Mutating a nanobody against an Enterobacteriaceae hemagglutinin

The target was a hemagglutinin from Enterobacteriaceae: MAKAGADIVKTETVFDSIKATQPAIPGTSIPKSFELNVNGQIVWVNPNATIHMGEYLTRNGLSHSTSEGSQAMLASLQSAFKDASSQGLKFNEKMQVGRWELVFSQRPTDPYPVLKHALYK

The starting binder, a nanobody numbered sequentially along its chain: QVQLVESGGGLVQPGGSLRLSCAASRSLSSDDVVGWYRQAPGKERESVASHFDGGITAYADSVKGRFTISRDNAKNTVYLQMNSLKPEDTAVYYCTTQGADSRSASWGQGTQVTVSS

Predicted structure:
Amino acid sequence: MAKAGADIVKTETVFDSIKATQPAIPGTSIPKSFELNVNGQIVWVNPNATIHMGEYLTRNGLSHSTSEGSQAMLASLQSAFKDASSQGLKFNEKMQVGRWELVFSQRPTDPYPVLKHALYK
Amino acid sequence: QVQLVESGGGLVQPGGSLRLSCAASRSLSSDDVVGWYRQAPGKERESVASHFDGGITAYADSVKGRFTISRDNAKNTVYLQMNSLKPEDTAVYYCTTQGADSRSASWGQGTQVTVSS
Repeated sequence: MAKAGADIVKTETVFDSIKATQPAIPGTSIPKSFELNVNGQIVWVNPNATIHMGEYLTRNGLSHSTSEGSQAMLASLQSAFKDASSQGLKFNEKMQVGRWELVFSQRPTDPYPVLKHALYK
Repeated sequence: QVQLVESGGGLVQPGGSLRLSCAASRSLSSDDVVGWYRQAPGKERESVASHFDGGITAYADSVKGRFTISRDNAKNTVYLQMNSLKPEDTAVYYCTTQGADSRSASWGQGTQVTVSS
């Protein structure tokens, strides 16, 4: 039995974990705001976080596709969020997770936290 | 929820200028993200200008150098100065704000800008 489509199976990207809630920042594939879902753990990523990712890509991405650079940046963030979650999120203070400086918040009535700052160094 | 009321739209000839204002019903914090979007008939809504924490701004390429976003936090007002207007700028313009702790942006009802000779 021939396996149709076997060569394209399981080519997932970080964009499969992301639900855009605003259009992409010009010159990147990073949504201005989005929901990130990592294994059922959800964070709402605020424009104050995404703009710094856009700036990093612009500053450093002259020889790279903005789609490829955006995917790499977001995959790194996804991994950092996973690690931060496993440590237990801290709110309204800087968390250093690998090369990421992250700030989370969560209003008492919200079901999920907000990532309101994300700087990659 | 923040209520947003845009004003300053209207009919203007090509090459003219308009200043849009957006009054917010609650205090704007310096780390709130504010912005302007527009939607022309038959087109998708597009980002025009954004103002982020730390004074960072971003503009669509089609308006760069002609439009300026600004904010007056003491007056809870966001502005869009639109110079050298072109027929392609004809659209409904929407003000947005997003709190630093908020999941999503709040949107105004929009103001019509028509650039026509």

All structures and binding effects described here were computed rather than measured.

The first variant, V33W/F52Y, enlarged two binder residues. V33 in CDR1 had rested against the target's P47, and F52 in CDR2 against its K32, P47 and I51. The change seemed to hurt predicted binding badly. The complex could no longer be modelled reliably. The extra bulk may have crowded the surface around P47, though either mutation could have been responsible.

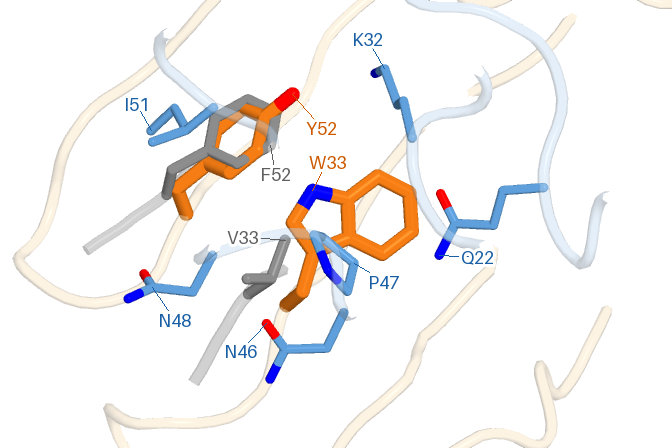
V33W/F52Y near target K32, P47 and I51, with old side chains in gray, new ones in orange and target residues in blue. The close-ups each come from a single predicted structure, whose polar contacts are dashed; the discussion ignores those that don't recur across predictions.

I56R put a charge in CDR2, where the isoleucine had lain against the target's helical I51 and E55. Under I56R, predicted binding was far worse. The arginine formed a salt bridge with E55 but left I51, and the binder's G99 lost its backbone hydrogen bond to target N46. An exposed ion pair was probably poor compensation for a hydrophobic contact.

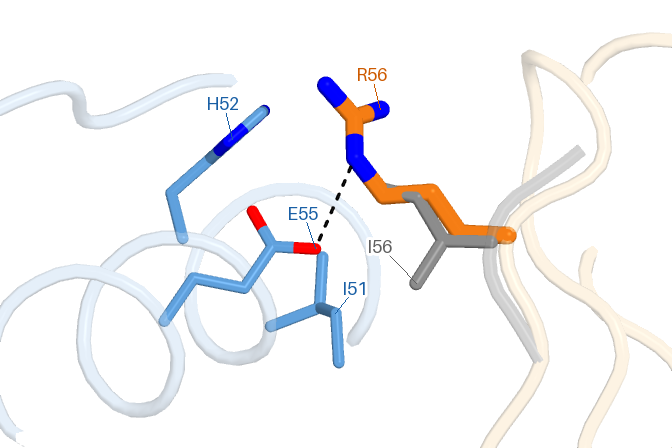
I56R with target I51, H52 and E55.

D31Q replaced a CDR1 aspartate whose contact with target N48 was a backbone hydrogen bond. With this mutation, the binder was expected to bind much less strongly, and no dependable binding mode emerged. Glutamine could in principle make the same bond, so that contact did not explain the result. The negative charge may have mattered.

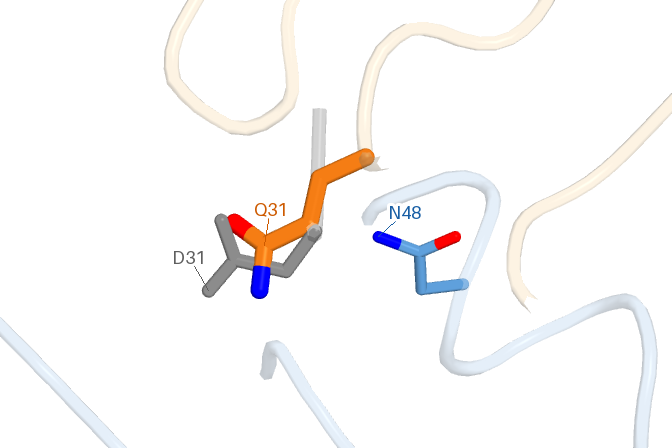
D31Q beside target N48.

A105K lengthened a CDR3 residue that had only grazed the target's loop residue Q22. This variant was predicted to bind better and became the working design. The lysine hydrogen-bonded to Q22, plausibly because it had the reach and the donor group that alanine lacked. Elsewhere, binder D53, D101 and R103 gained contacts with target N48, R107 and E35, respectively, while binder Y37 let go of Q22 and P23, and binder Q98 no longer lay against P47.

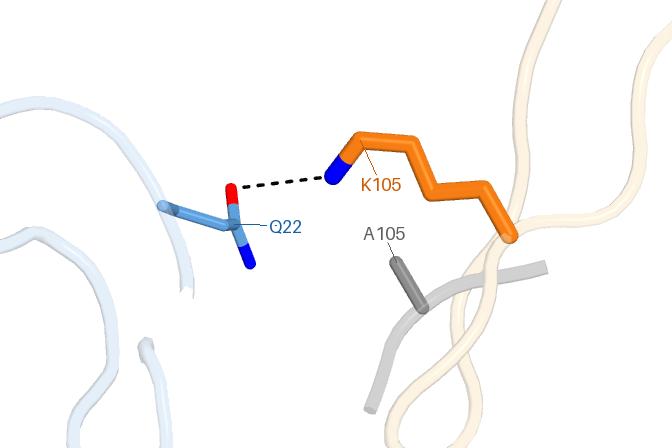
A105K beside target Q22.

R103I came next. This CDR3 arginine lay against the target's E35, W44 and Y112, with a salt bridge to E35 and a hydrogen bond to Y112. For predicted binding, R103I was strongly detrimental, and the binder could not be placed with any certainty. A short, branched hydrocarbon could presumably replace neither the arginine's reach nor its polar bonds.

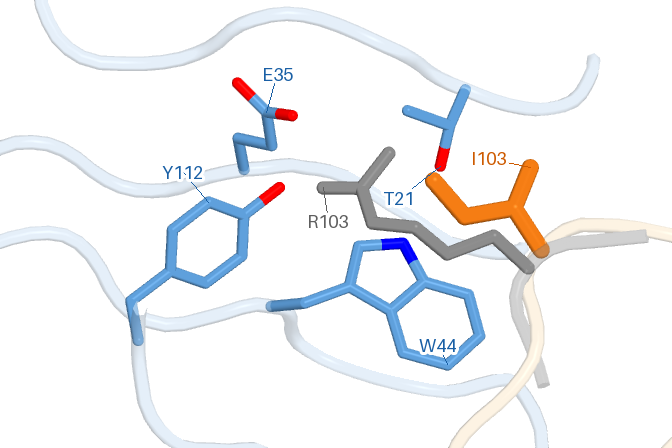
R103I among target T21, E35, W44 and Y112.

D101I/R103I paired that substitution with another in CDR3, where D101 had hydrogen-bonded to target S105 and met R107 through both close contact and a backbone hydrogen bond. Introducing the pair sharply decreased predicted affinity. The binder adopted a different pose, with I101 against R107 and I103 against W44 and Q22, to which it also made a backbone hydrogen bond. Losing the polar links to S105 and E35 may have unseated the loop.

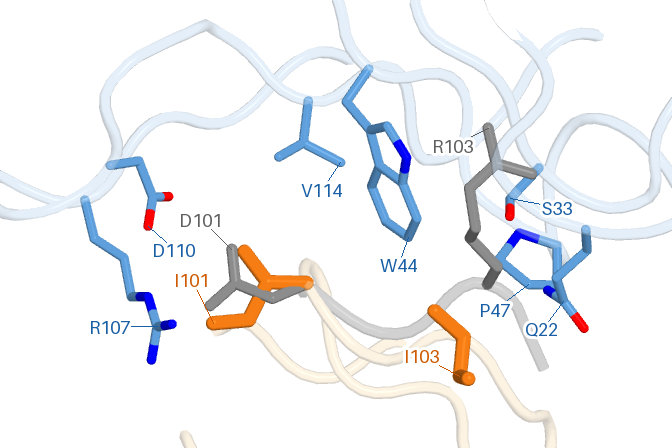
D101I/R103I near target Q22, W44 and R107, with the old binder laid onto the new pose.

R103Q put a neutral, polar side chain in place of the arginine that paired with target E35. The change seemed very damaging to predicted binding, and left no credible model of the complex. Glutamine can donate hydrogen bonds but is shorter and uncharged, which suggested that polarity alone was insufficient here.

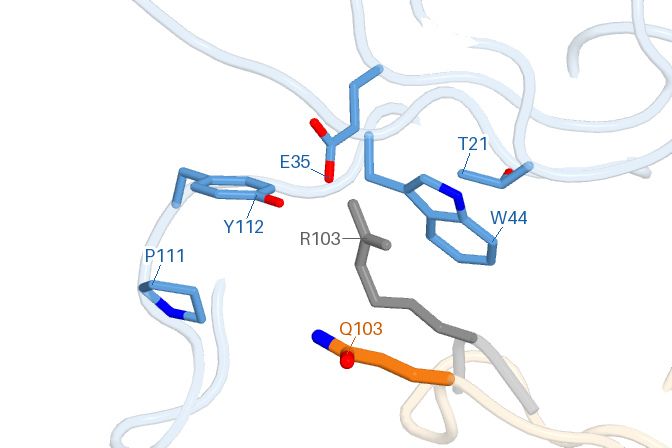
R103Q near target E35, W44 and Y112, laid onto the earlier design's pose.

F52D exchanged the CDR2 ring that covered target K32, P47 and I51 for a small acid. Under F52D, computed binding was much poorer, with no well-defined pose. Although aspartate might have paired with K32, proline and isoleucine offer a carboxylate little, and the likely cost was the loss of nonpolar cover over them.

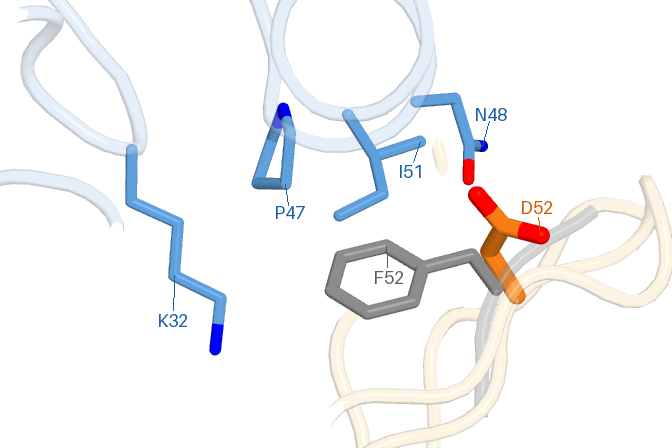
F52D near target K32, P47 and I51, laid onto the earlier design's pose.

S102N/R103Y changed adjacent CDR3 residues. S102 had only brushed target W44 and R107, whereas R103 engaged E35, W44 and Y112. Edited this way, the binder was expected to bind far less strongly. Its position on the target became uncertain. Removing the salt bridge to E35 was a plausible cause, but the asparagine's share could not be separated out.

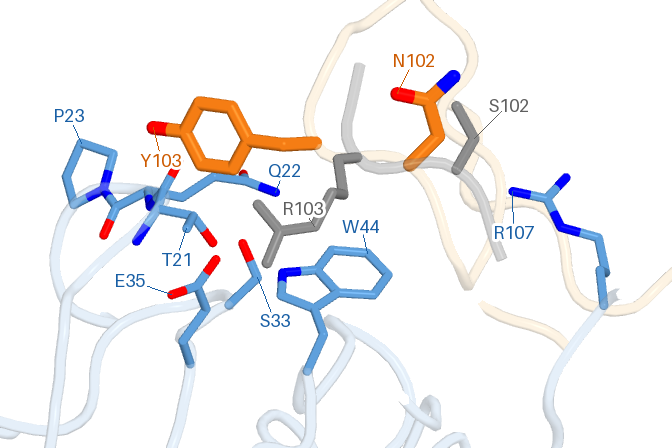
S102N/R103Y near target E35, W44 and R107, laid onto the earlier design's pose.

D101K reversed the charge of the CDR3 residue that met target S105 and R107. This variant was dropped, being predicted to bind far worse, and it yielded no trustworthy complex. With the target's R107 and K116 nearby, the lysine probably brought positive charge to a patch that already had it.

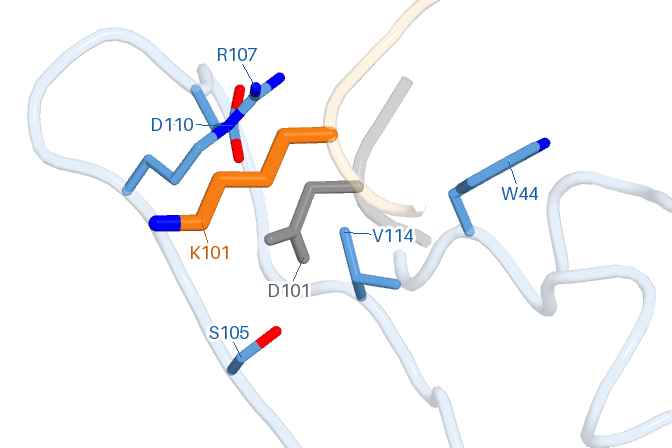
D101K near target S105, R107 and V114, laid onto the earlier design's pose.

D53E added a methylene to a CDR2 residue that lay against target N48 and made a backbone hydrogen bond with it. For predicted binding, D53E was beneficial, and it joined A105K in the working design. The glutamate kept the N48 contacts and added hydrogen bonds to target H52 and H117. The longer side chain apparently brought the carboxylate within range of the histidines.

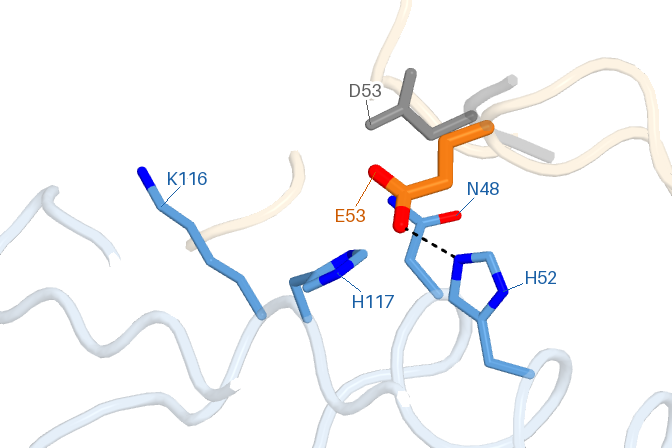
D53E with target N48, H52 and H117.

R103Y was then tried alone, replacing an arginine that still lay against target W44 and formed a salt bridge with E35. Introducing it greatly decreased predicted affinity, and no convincing pose was found. Tyrosine could thus do the damage without S102N, probably because a rigid, neutral ring could not reproduce the pairing with E35.

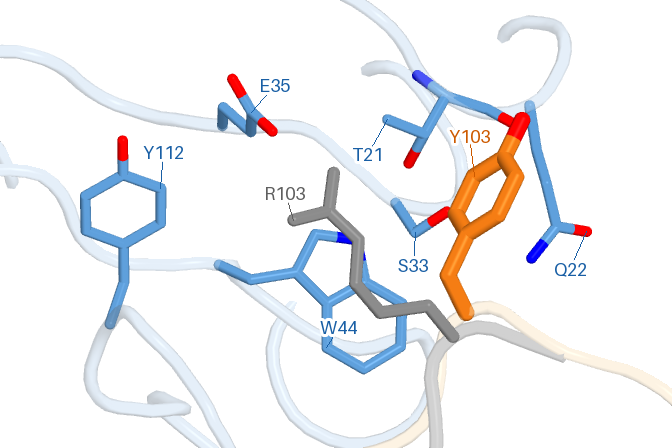
R103Y near target E35, W44 and Y112, laid onto the earlier design's pose.

G99S/D101Y altered CDR3 at G99, which by then had no consistent target contact, and at D101, still engaged with target S105 and R107. The change seemed to help predicted binding, and both mutations were carried forward. S99 only skimmed W44, while Y101 kept a hydrogen bond to S105 and spread over S105, R107 and V114. Binder D31 gained a salt bridge with target K116, and binder R103 reached T21. Meanwhile, binder S50 and F52 withdrew from target K32, and binder E53 lost its bond to H52. A ring offering both broad contact and a hydroxyl may have suited this patch, but neither mutation was tested alone.

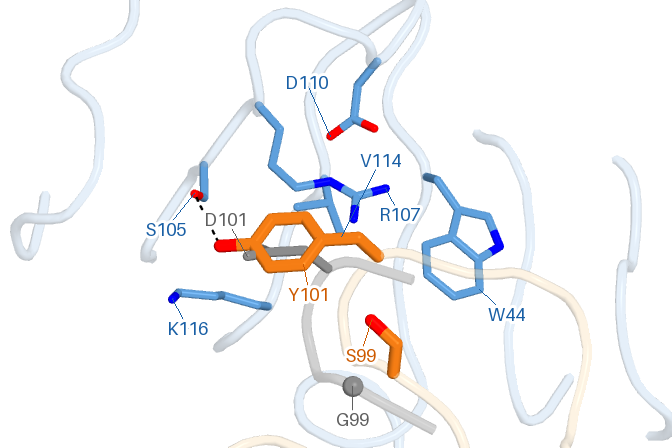
G99S/D101Y with target W44, S105, R107 and V114.

D31S shortened the CDR1 aspartate, which now had the salt bridge to target K116 as well as its backbone hydrogen bond to N48. Under D31S, predicted binding was far worse. The serine made neither interaction and retained only a glancing contact with N48. Together with D31Q, this suggested that the position needed its negative charge.

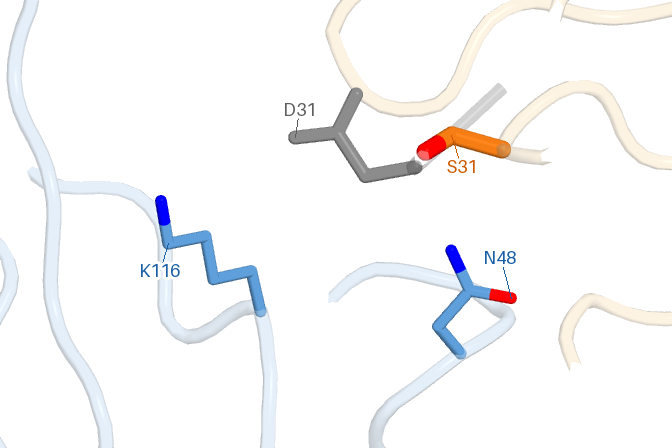
D31S with target N48 and K116.

I56A/R103M trimmed the CDR2 isoleucine resting on target I51 and replaced the CDR3 arginine that contacted T21, E35, W44 and Y112. With these mutations, the binder was expected to bind less strongly, and the working design stood. A56 was left at the fringe of I51, H52 and E55. M103 lay against T21, E35 and W44, without the salt bridge or the hydrogen bond to Y112. The decline was milder than in the other R103 variants, perhaps because methionine mimicked arginine's long, flexible stem, though the two mutations' effects could not be untangled.

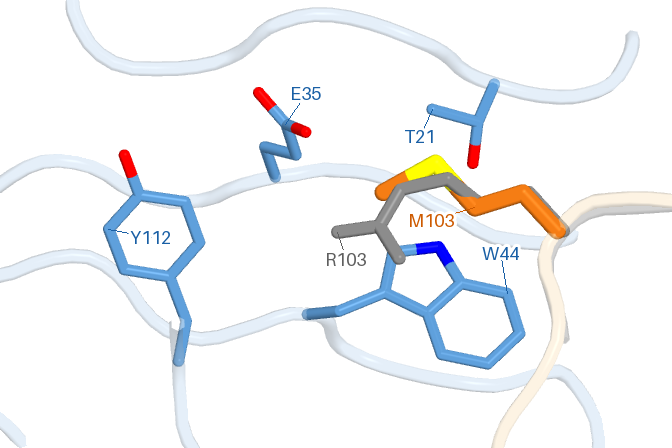
R103M among target T21, E35, W44 and Y112.

Y101L/R103H changed both the CDR3 tyrosine covering target S105, R107 and V114 and the arginine bonded to E35 and Y112. This variant was predicted to bind far worse and was set aside, having no reliable docked arrangement. Leucine lacks a hydroxyl for S105, and histidine is short and mostly neutral, so either could have weakened the loop's hold.

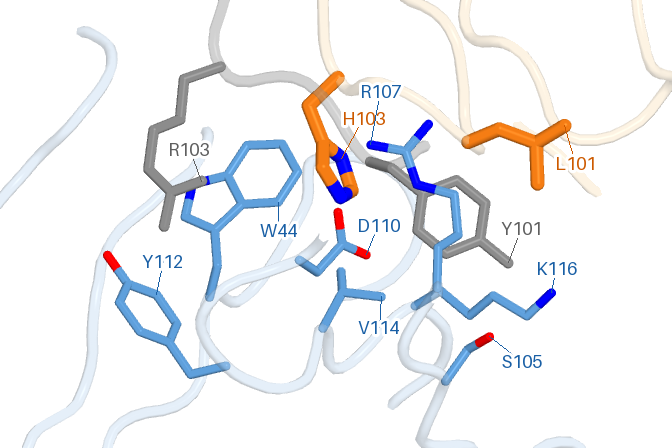
Y101L/R103H near target W44, S105, R107 and Y112, laid onto the earlier design's pose.

A100F placed a ring on the CDR3 residue that made a backbone hydrogen bond with target N46. For predicted binding, A100F was highly detrimental. The bond survived, the ring met target K116, and binder E53 hydrogen-bonded to H117, while binder R103 slipped off T21. These contacts did not readily explain so large a loss, although the ring may have crowded the site.

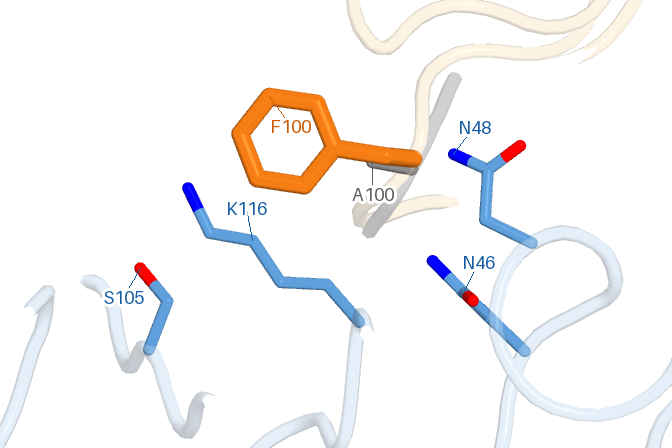
A100F with target N46, N48, S105 and K116.

The best design overall carried D53E/G99S/D101Y/A105K. It was predicted to bind far better than the starting nanobody, with a confidently modelled interface.

Its sequence was: QVQLVESGGGLVQPGGSLRLSCAASRSLSSDDVVGWYRQAPGKERESVASHFEGGITAYADSVKGRFTISRDNAKNTVYLQMNSLKPEDTAVYYCTTQSAYSRSKSWGQGTQVTVSS

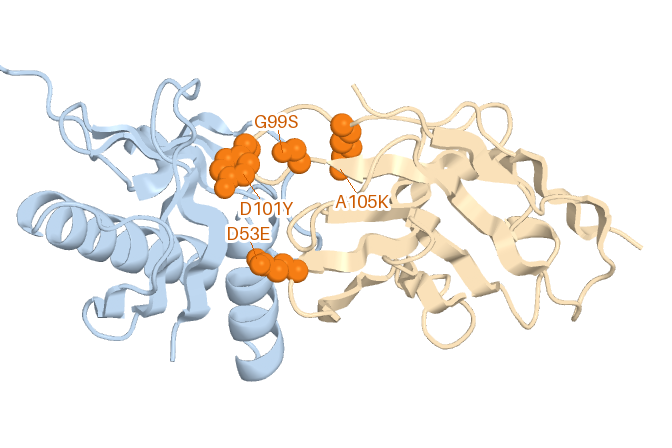
The final complex, with the target in pale blue, the binder in pale orange and side chains that differ from the start as orange spheres.

Taken together, the predictions favored a CDR3 with arginine at 103, lying against the target's T21, W44 and Y112 and pairing with its strand residue E35. Every variant that replaced it fared worse. They also favored tyrosine at binder position 101, alongside S99, to cover target S105, R107 and V114 while keeping a hydrogen bond. Alanine was preferred to a ring at binder position 100, whose backbone bonded to target N46, and binder Q98 supplied a hydrogen bond to Q22. Lysine at binder position 105 helped, although its own bond to Q22 was not among the final contacts.

Along the target's helix, the predictions favored hydrophobic F52 and I56 from the binder over P47 and I51, with the binder's acidic D31 and E53 beside N48 and D31 also pairing with target K116. They argued against charges at binder positions 52 and 56, enlarging 33 and 52 together, neutralizing 31, placing lysine at 101, and giving up the arginine at 103.